# Side-chain recognition between a nanobody and a DUF4404 protein

The target is a DUF4404 family protein from Chloroflexota, possibly a single domain of it.

Target sequence: MADYKTLLQQLEGDLSKLAAASLDEDSRELVEGMREDIQDVLSSEAVPGFFSQRLSFFAMEFEADHPQLTALANQVINALSNMGI

Starting nanobody, numbered sequentially along the chain: QVQLQESGGGLVQAGGSLRLSCAASGRTFLLFAVGWFRQAPGKEREFVATVFSLNDVTVYADFVKGRFTLSRDNAKNMVYLQMNSLKPEDTAVYYCGARHSTAGAREPEKYRYWGQGTQVTVSS

Backbone model:
């Protein structure tokens, strides 16, 4: 059974690699903001009610250029949905 | 690029009310915290109130004590600060700020998008 924490750790790692790439300012701020929110979820072990919607917006922004990130974000969304979130 | 513009400042007598507006434009779906801060001459920028975009949770600084109400209209990309029972010590330039994360929403140094500010002056 895929644990949402494991999927979040994988997503944070992939975002760290993306943050090292050449990004425009808005995209960099979005990536850094998502990393902060993931780190907060992992440390607090609490998932804010809006988190799935935030991931969905993030996935839409990176769908064309980073489909592997989109796929991982959708796996997190599915895992949270299975928990009733 | 996100852009923010404040309006609604002015001169008001103590005990009076003002409503500040923050209009956001651009890639606003990137914004997860929109907050009001204020700065009096010779002081640091001070947290007033922040609203979180997806659940409308609001947080206020302790000095507000129910005098200010923050609200949001997502359809218009507007955030409003209703300020009642104004005191001379509320005199400051009020800034609207925004960021991509809900973490650090009380910390002005974490915000990357700012408006130009609107002056609020409360006379005694």
């Amino acid at each position: 059974m895929a644990d949402y924490k494991t999927l979040l750790q994988q997503l944070e790692g992939d975002l760290s690699k993306l943050a090292a790439a050449s990004l425009d300012e808005d995209s960099r701020e979005l990536v850094e903001g998502m990393r902060e929110d993931i780190q907060d979820v992992l440390s607090s072990e609490a998932v804010p009610g809006f988190f799935s919607q935030r991931l969905s917006f993030f996935a839409m922004e990176f769908e064309a250029d980073h489909p592997q990130l989109t796929a991982l974000a959708n796996q997190v969304i599915n895992a949270l949905s299975n928990m009733g979130i | 690029q996100v852009q923010l513009q404040e309006s609604g400042g002015g001169l008001v007598q103590a005990g009076g009310s003002l409503r500040l507006s923050c209009a956001a434009s651009g890639r606003t779906f990137l914004l997860f915290a929109v907050g009001w801060f204020r700065q009096a001459p010779g002081k640091e920028r001070e947290f007033v109130a922040t609203v979180f975009s997806l659940n409308d949770v609001t947080v206020y600084a302790d000095f507000v004590k129910g005098r200010f109400t923050l609200s949001r209209d997502n359809a218009k990309n507007m955030v409003y600060l209703q300020m009642n029972s104004l005191k001379p010590e509320d005199t400051a330039v009020y800034y609207c700020g925004a960021r991509h994360s809900t973490a650090g929403a009380r910390e002005p140094e974490k915000y990357r998008y700012w408006g130009q500010g609107t002056q609020v002056t409360v006379s005694s």

All structures and binding outcomes here are computational estimates, and none has been measured.

## The three binding loops

In variant 1, R27D, L54I and Y113I, one in each binding loop (CDR1, CDR2 and CDR3), are predicted to make the nanobody bind worse than the starting design, which is the current lead. They reverse a charge, move a side-chain branch and remove an aromatic ring. Neither design has a reliably modelled position on the target, so contacts cannot explain the loss.

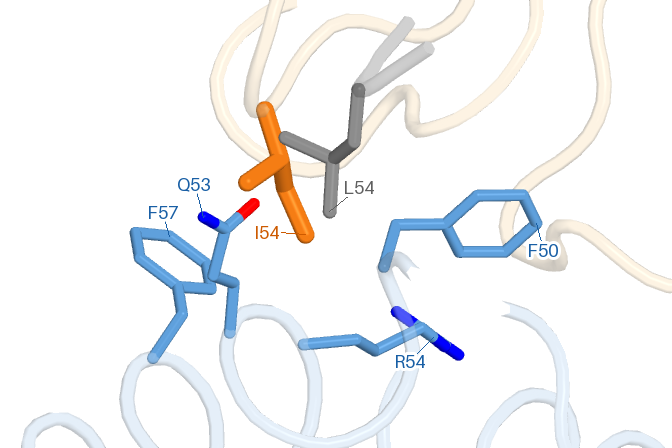
L54I beside target Phe50, Gln53, Arg54 and Phe57, with the old side chain gray, the new one orange and target residues blue. The close-ups each come from a single predicted structure, whose polar contacts are dashed; the text follows the consensus of the predictions, so the two can differ.

Consider variant 2, with L30I in CDR1, N55T in CDR2 and S101N in CDR3. Relative to the current lead, predicted affinity is lowered. Isoleucine and threonine branch close to the backbone and can restrict a loop, but the binding mode remains too uncertain to assign a cause.

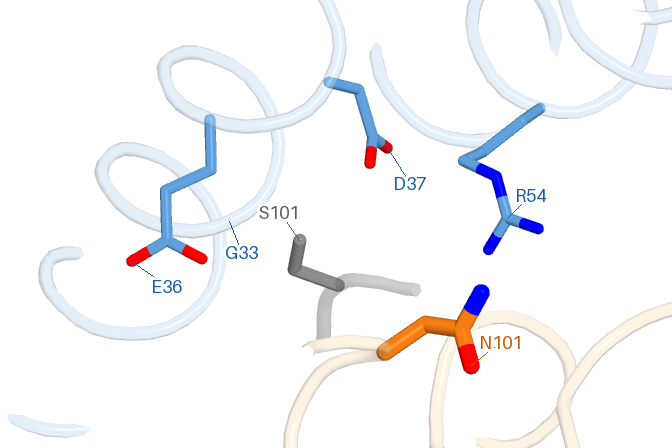
S101N with target Gly33, Glu36, Asp37 and Arg54.

Variant 3 sets F32W in CDR1 and A103M and R112L in CDR3 against the current lead, and the prediction is worse. The added bulk and hydrophobic surface yield no dependable placement.

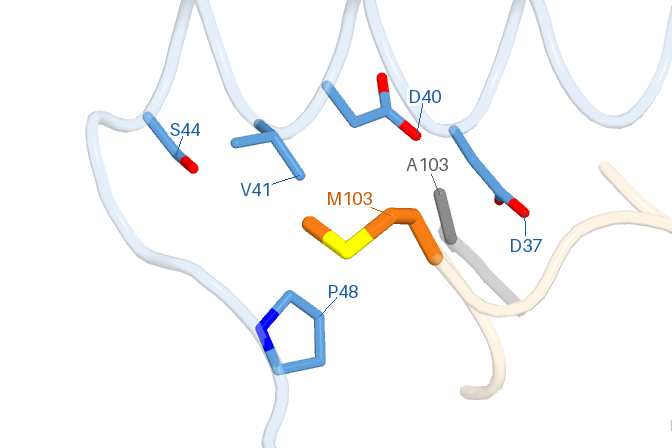
A103M near target Asp37, Asp40 and Pro48, with the old binder laid onto the new pose.

In variant 4, L30A, S101E and Y113T make the binder a weaker partner in the model. CDR1 and CDR3 each lose a large side chain and CDR3 gains an acid, with the docking still unresolved.

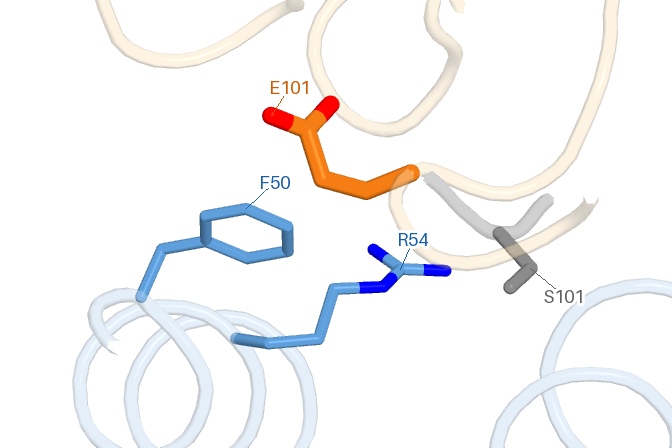
S101E near target Phe50 and Arg54, with the old binder laid onto the new pose.

## CDR3 and its CDR1 neighbours

Take variant 5, which rewrites a stretch of CDR3 with R99K, H100K and S101T. Computed affinity falls below that of the current lead. Position 99 keeps its charge and position 101 its hydroxyl, while a flexible cation replaces the His100 ring. No trustworthy interface shows which change matters.

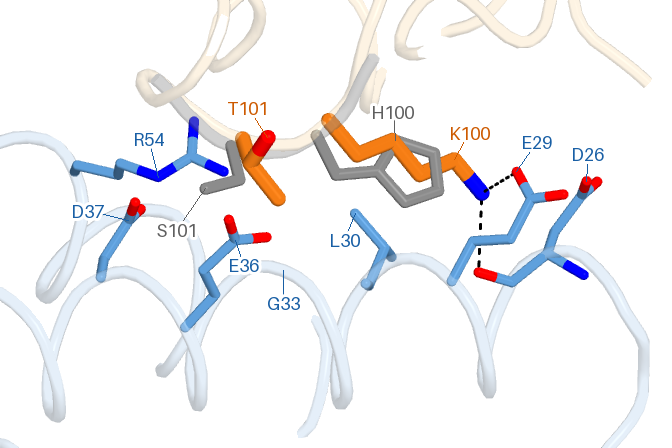
H100K and S101T with target residues including Glu29, Gly33, Glu36 and Asp37.

For variant 6, with F29N, S101Q and R112N, the predicted comparison comes out worse. Neutral amides replace a ring, a hydroxyl and a positive charge. They can form hydrogen bonds, but the model establishes no partners for them.

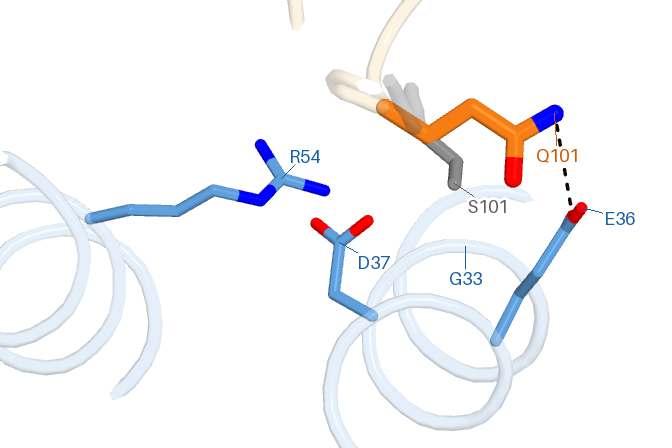
S101Q with target Gly33, Glu36, Asp37 and Arg54.

In variant 7, F29S, L30I and L54V are expected to make the nanobody bind less well. Together they trim hydrophobic surface from CDR1 and CDR2, and its orientation on the target stays undefined.

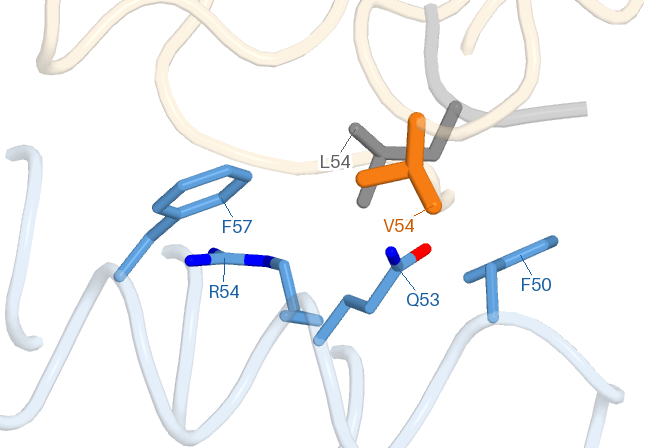
L54V with target Phe50, Gln53, Arg54 and Phe57.

Consider F32D, S101Y and R112Y, in variant 8. Predicted affinity is lower than the current lead's. CDR1 trades a ring for an acid and CDR3 gains two tyrosines, again without a credible complex to interpret.

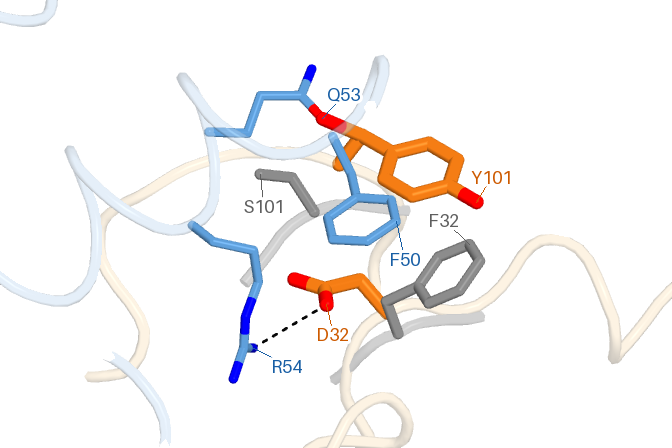
S101Y and F32D near target Phe50, Gln53 and Arg54, with the old binder laid onto the new pose.

Variant 9 compares L30M, R99H and T102I with the current lead, and predicted binding is about equivalent. CDR3 becomes less charged and more hydrophobic, but the pose is still unsettled. The starting design remains the lead, and none of the substitutions so far is retained.

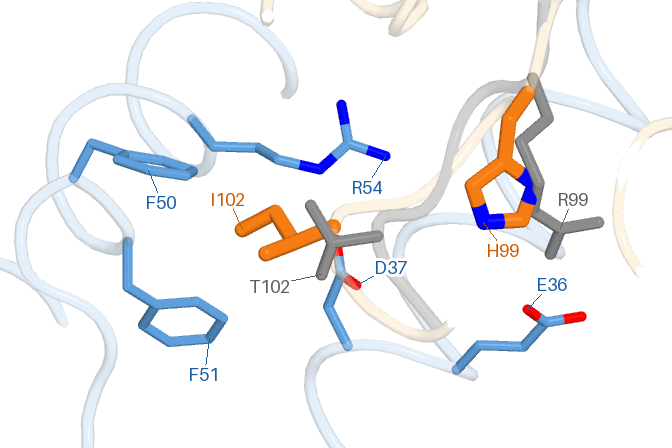
T102I and R99H with target Glu36, Asp37, Phe50, Phe51 and Arg54.

## Binder positions in CDR1 and CDR3

In variant 10, L30S and F32L in CDR1, with R112K in CDR3, are predicted to make the nanobody bind far better. A well-defined complex now appears. Binder Ser30 rests against target Phe57, Leu32 grazes target Arg54, and Lys112 forms a salt bridge with target Glu29.

Smaller CDR1 side chains may let the loops settle against the target. Shrinking position 30 or replacing Phe32 does not suffice in earlier combinations, however, and no substitution can take sole credit. All three carry forward in the new lead.

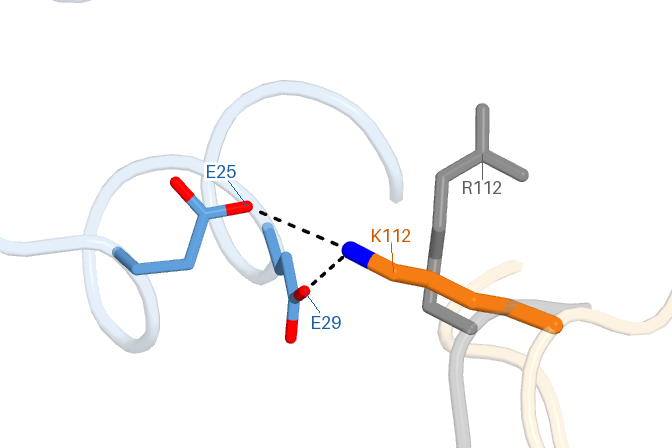
R112K with target Glu25 and Glu29.

Take variant 11, with F29H in CDR1 and R99K and T102I in CDR3. Relative to the current lead, predicted affinity is raised greatly. Binder Thr102 hydrogen-bonds to target Asp37 and lies against Phe50 and Arg54. Ile102 gives up the hydroxyl's bond but keeps the backbone one, and extends its packing to target Asp37 and Pro48. A larger nonpolar group plausibly fits better beside the proline and phenylalanine rings. Binder His29 brushes target Phe57 and Glu61, where Phe29 has no steady contact, while Lys99 loses Arg99's salt bridge to target Glu36.

The pose also shifts. Binder Arg27 moves its salt bridge from target Glu61 to Asp26, against which it also packs. Binder Ser30 replaces Thr28 against target Leu30, and the backbone bond from binder Gln1 to Asp26 disappears. R99K and T102I appear without benefit in variants 5 and 9, respectively, so context probably matters. This variant becomes the lead.

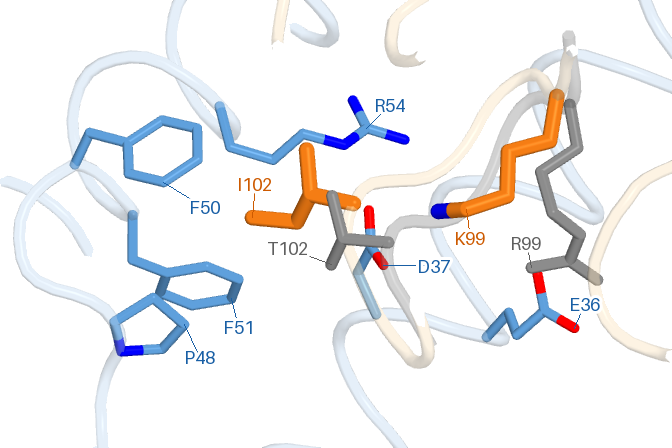
T102I and R99K with target residues including Glu36, Asp37, Pro48 and Phe50.

## CDR2 and the middle of CDR3

Variant 12 sets F52W and D56G in CDR2 and G104N in CDR3 against the current lead, and the prediction is better. Binder Trp52 lies against target Phe50 as Phe52 does, offering a broader aromatic face. Asn104 adds a hydrogen bond to target Glu36, where glycine has no lasting contact. Position 56 makes no steady contact either way, though losing an acid may suit this acidic target.

Binder Lys99 takes over the salt bridge to Glu36 from Lys110, and Ser30 leaves target Leu30. The individual contributions cannot be separated, and all three substitutions join the lead.

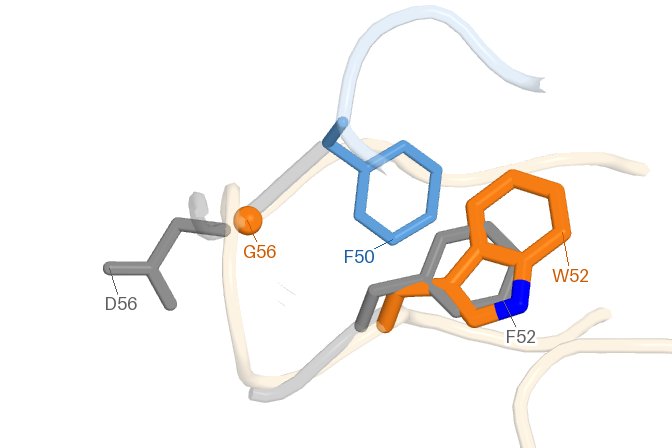
F52W and D56G with target Phe50.

In variant 13, S101G, I102F and N104S make modelled binding far worse. In the lead, binder Ser101 fits against target Gly33 and Glu36, and both it and Asn104 hydrogen-bond to Glu36. Glycine removes one donor, serine shortens the other's reach, and phenylalanine may overfill the space occupied by Ile102. These explanations are inferences, since the variant no longer docks reliably.

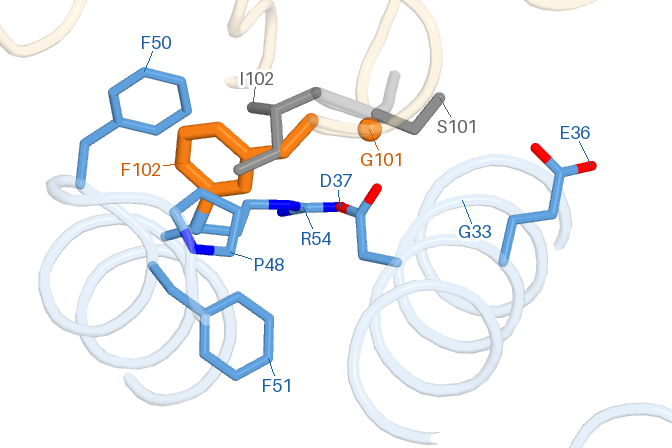
I102F and S101G with target residues including Gly33, Glu36, Asp37 and Phe50.

Consider variant 14, with H29R, I102T and K112R. Computed affinity drops sharply from the current lead, and the defined pose is lost. In the lead, binder His29 only skims target Phe57 and Glu61, and Lys112 now only skims target Glu29. Losing Ile102's more extensive packing is a plausible cause, but variant 10 docks with Thr102, so the arginines may contribute too.

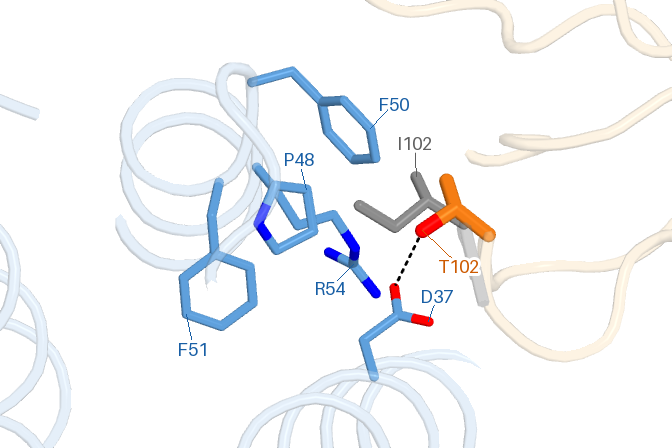
I102T with target Asp37, Pro48, Phe50, Phe51 and Arg54.

## Binder positions 27, 54 and 113

For variant 15, with R27I in CDR1 and K112H and Y113R in CDR3, the predicted comparison is far worse. Binder Arg27 lies along target Asp26 and pairs with its charge, whereas uncharged Ile27 makes only glancing contact. His112 loses Lys112's light touch on target Glu29. Arg113 turns Tyr113's marginal contact with Glu29 into a salt bridge, and binder His100 gains a hydrogen bond to the same residue. These new polar contacts apparently do not repay the losses.

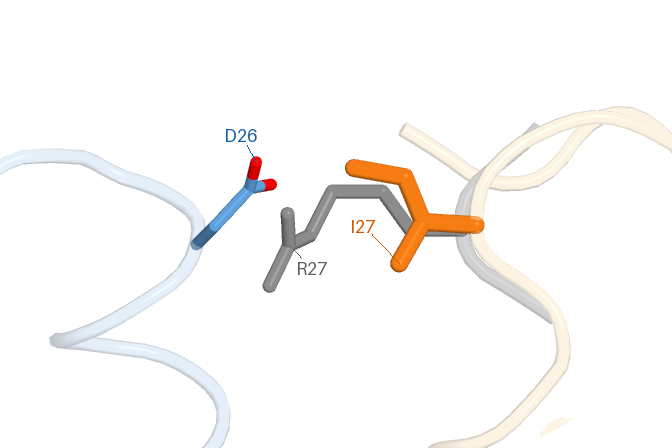
R27I with target Asp26.

In variant 16, L54M, A103D and Y113H are expected to make the nanobody bind far worse. No dependable pose survives. In the lead, binder Leu54 nestles against target Phe50, Arg54 and Phe57, with a backbone hydrogen bond to Gln53. Binder Ala103 sits against target Asp37 and Asp40 and bonds to Asp37 through its backbone, so an aspartate here would probably be repelled. Methionine's different shape may add to the cost, while Tyr113 has little contact to lose.

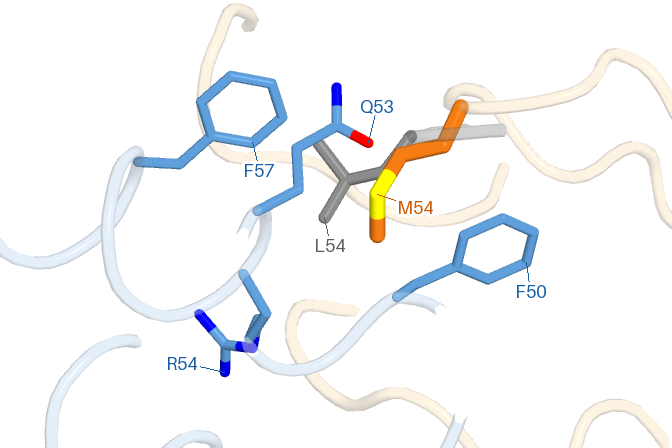
L54M with target Phe50, Gln53, Arg54 and Phe57.

Take variant 17, with L54I, S101W and I102Y. Relative to the current lead, predicted affinity is lowered greatly, and the placement becomes uncertain. Binder Ser101 approaches target Gly33 closely, which probably leaves little room for tryptophan. Tyrosine may crowd the Ile102 site, as suspected for phenylalanine, and isoleucine may not reproduce Leu54's fit. The three effects remain entangled.

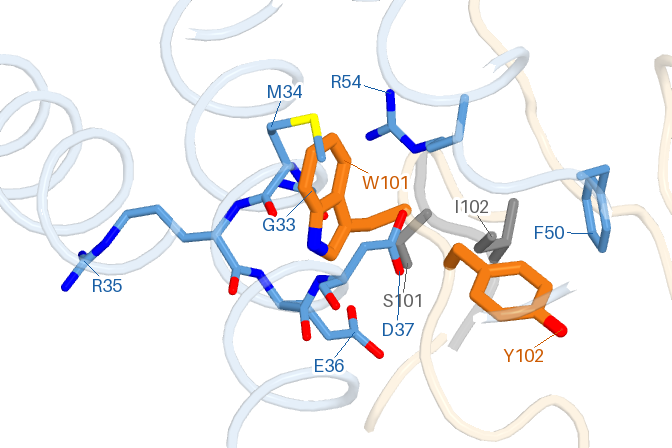
I102Y and S101W near target Gly33, Glu36, Asp37 and Phe50, with the variant laid onto the earlier design's pose.

Variant 18 compares R27K, L54H and Y113M with the current lead, and the prediction is far worse. Binder Lys27 keeps the salt bridge to target Asp26 but loses arginine's packing, and Met113 grazes target Glu29 as tyrosine does. His54 retains contact with target Phe50, losing Leu54's contacts with Arg54 and Phe57 and its backbone bond to Gln53.

Binder Leu32 also leaves target Phe57, Trp52 leaves Phe50, and Ala103 stops packing against Asp37, although His100 gains a hydrogen bond to Glu29. A polar ring at binder position 54 may unsettle the surrounding fit, but it is not tested alone.

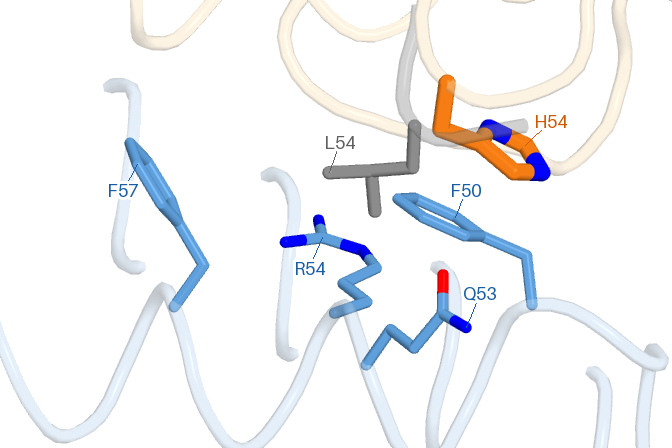
L54H with target Phe50, Gln53, Arg54 and Phe57.

## The interface as a whole

Variant 12 is the best design overall, with a confidently modelled interface and far better predicted binding than the start. It carries F29H, L30S, F32L, F52W, D56G, R99K, T102I, G104N and R112K.

Final sequence: QVQLQESGGGLVQAGGSLRLSCAASGRTHSLLAVGWFRQAPGKEREFVATVWSLNGVTVYADFVKGRFTLSRDNAKNMVYLQMNSLKPEDTAVYYCGAKHSIANAREPEKYKYWGQGTQVTVSS

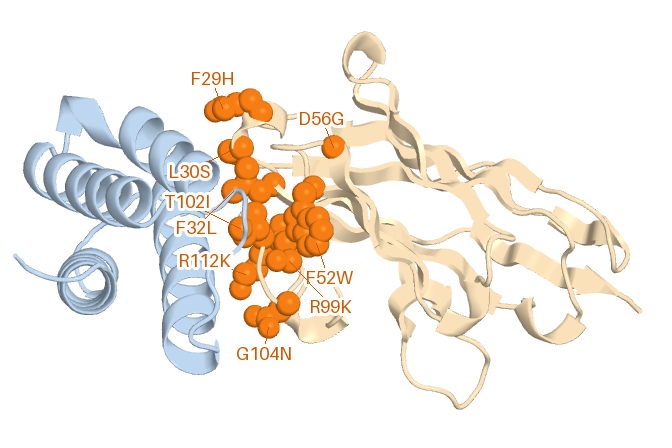
The final complex, with the target pale blue, the binder pale orange and side chains that differ from the start as orange spheres.

The predictions favor nonpolar cover for target Pro48, Phe50, Arg54 and Phe57. Binder Leu32, Leu54 and Ile102 supply medium-sized aliphatic side chains, while Trp52 and the polar Asn55 also lie against Phe50.

Along the target's acidic helix, they favor positive charges and hydrogen-bond donors. Binder Arg27 pairs with Asp26, and Lys99, a small Ser101 and Asn104 converge on Glu36. The backbone at binder Ile102 and the compact Ala103 engages Asp37. Binder His100 links the two regions, resting against target Glu29 and making a backbone bond to Arg54.

Because substitutions always come in groups, the cautions are provisional. The predictions argue against replacing binder Arg27, Leu54 or Ser101, putting an aromatic ring at 102, or placing an acid at 103. They also suggest that an extra polar contact is a poor trade for an established close fit.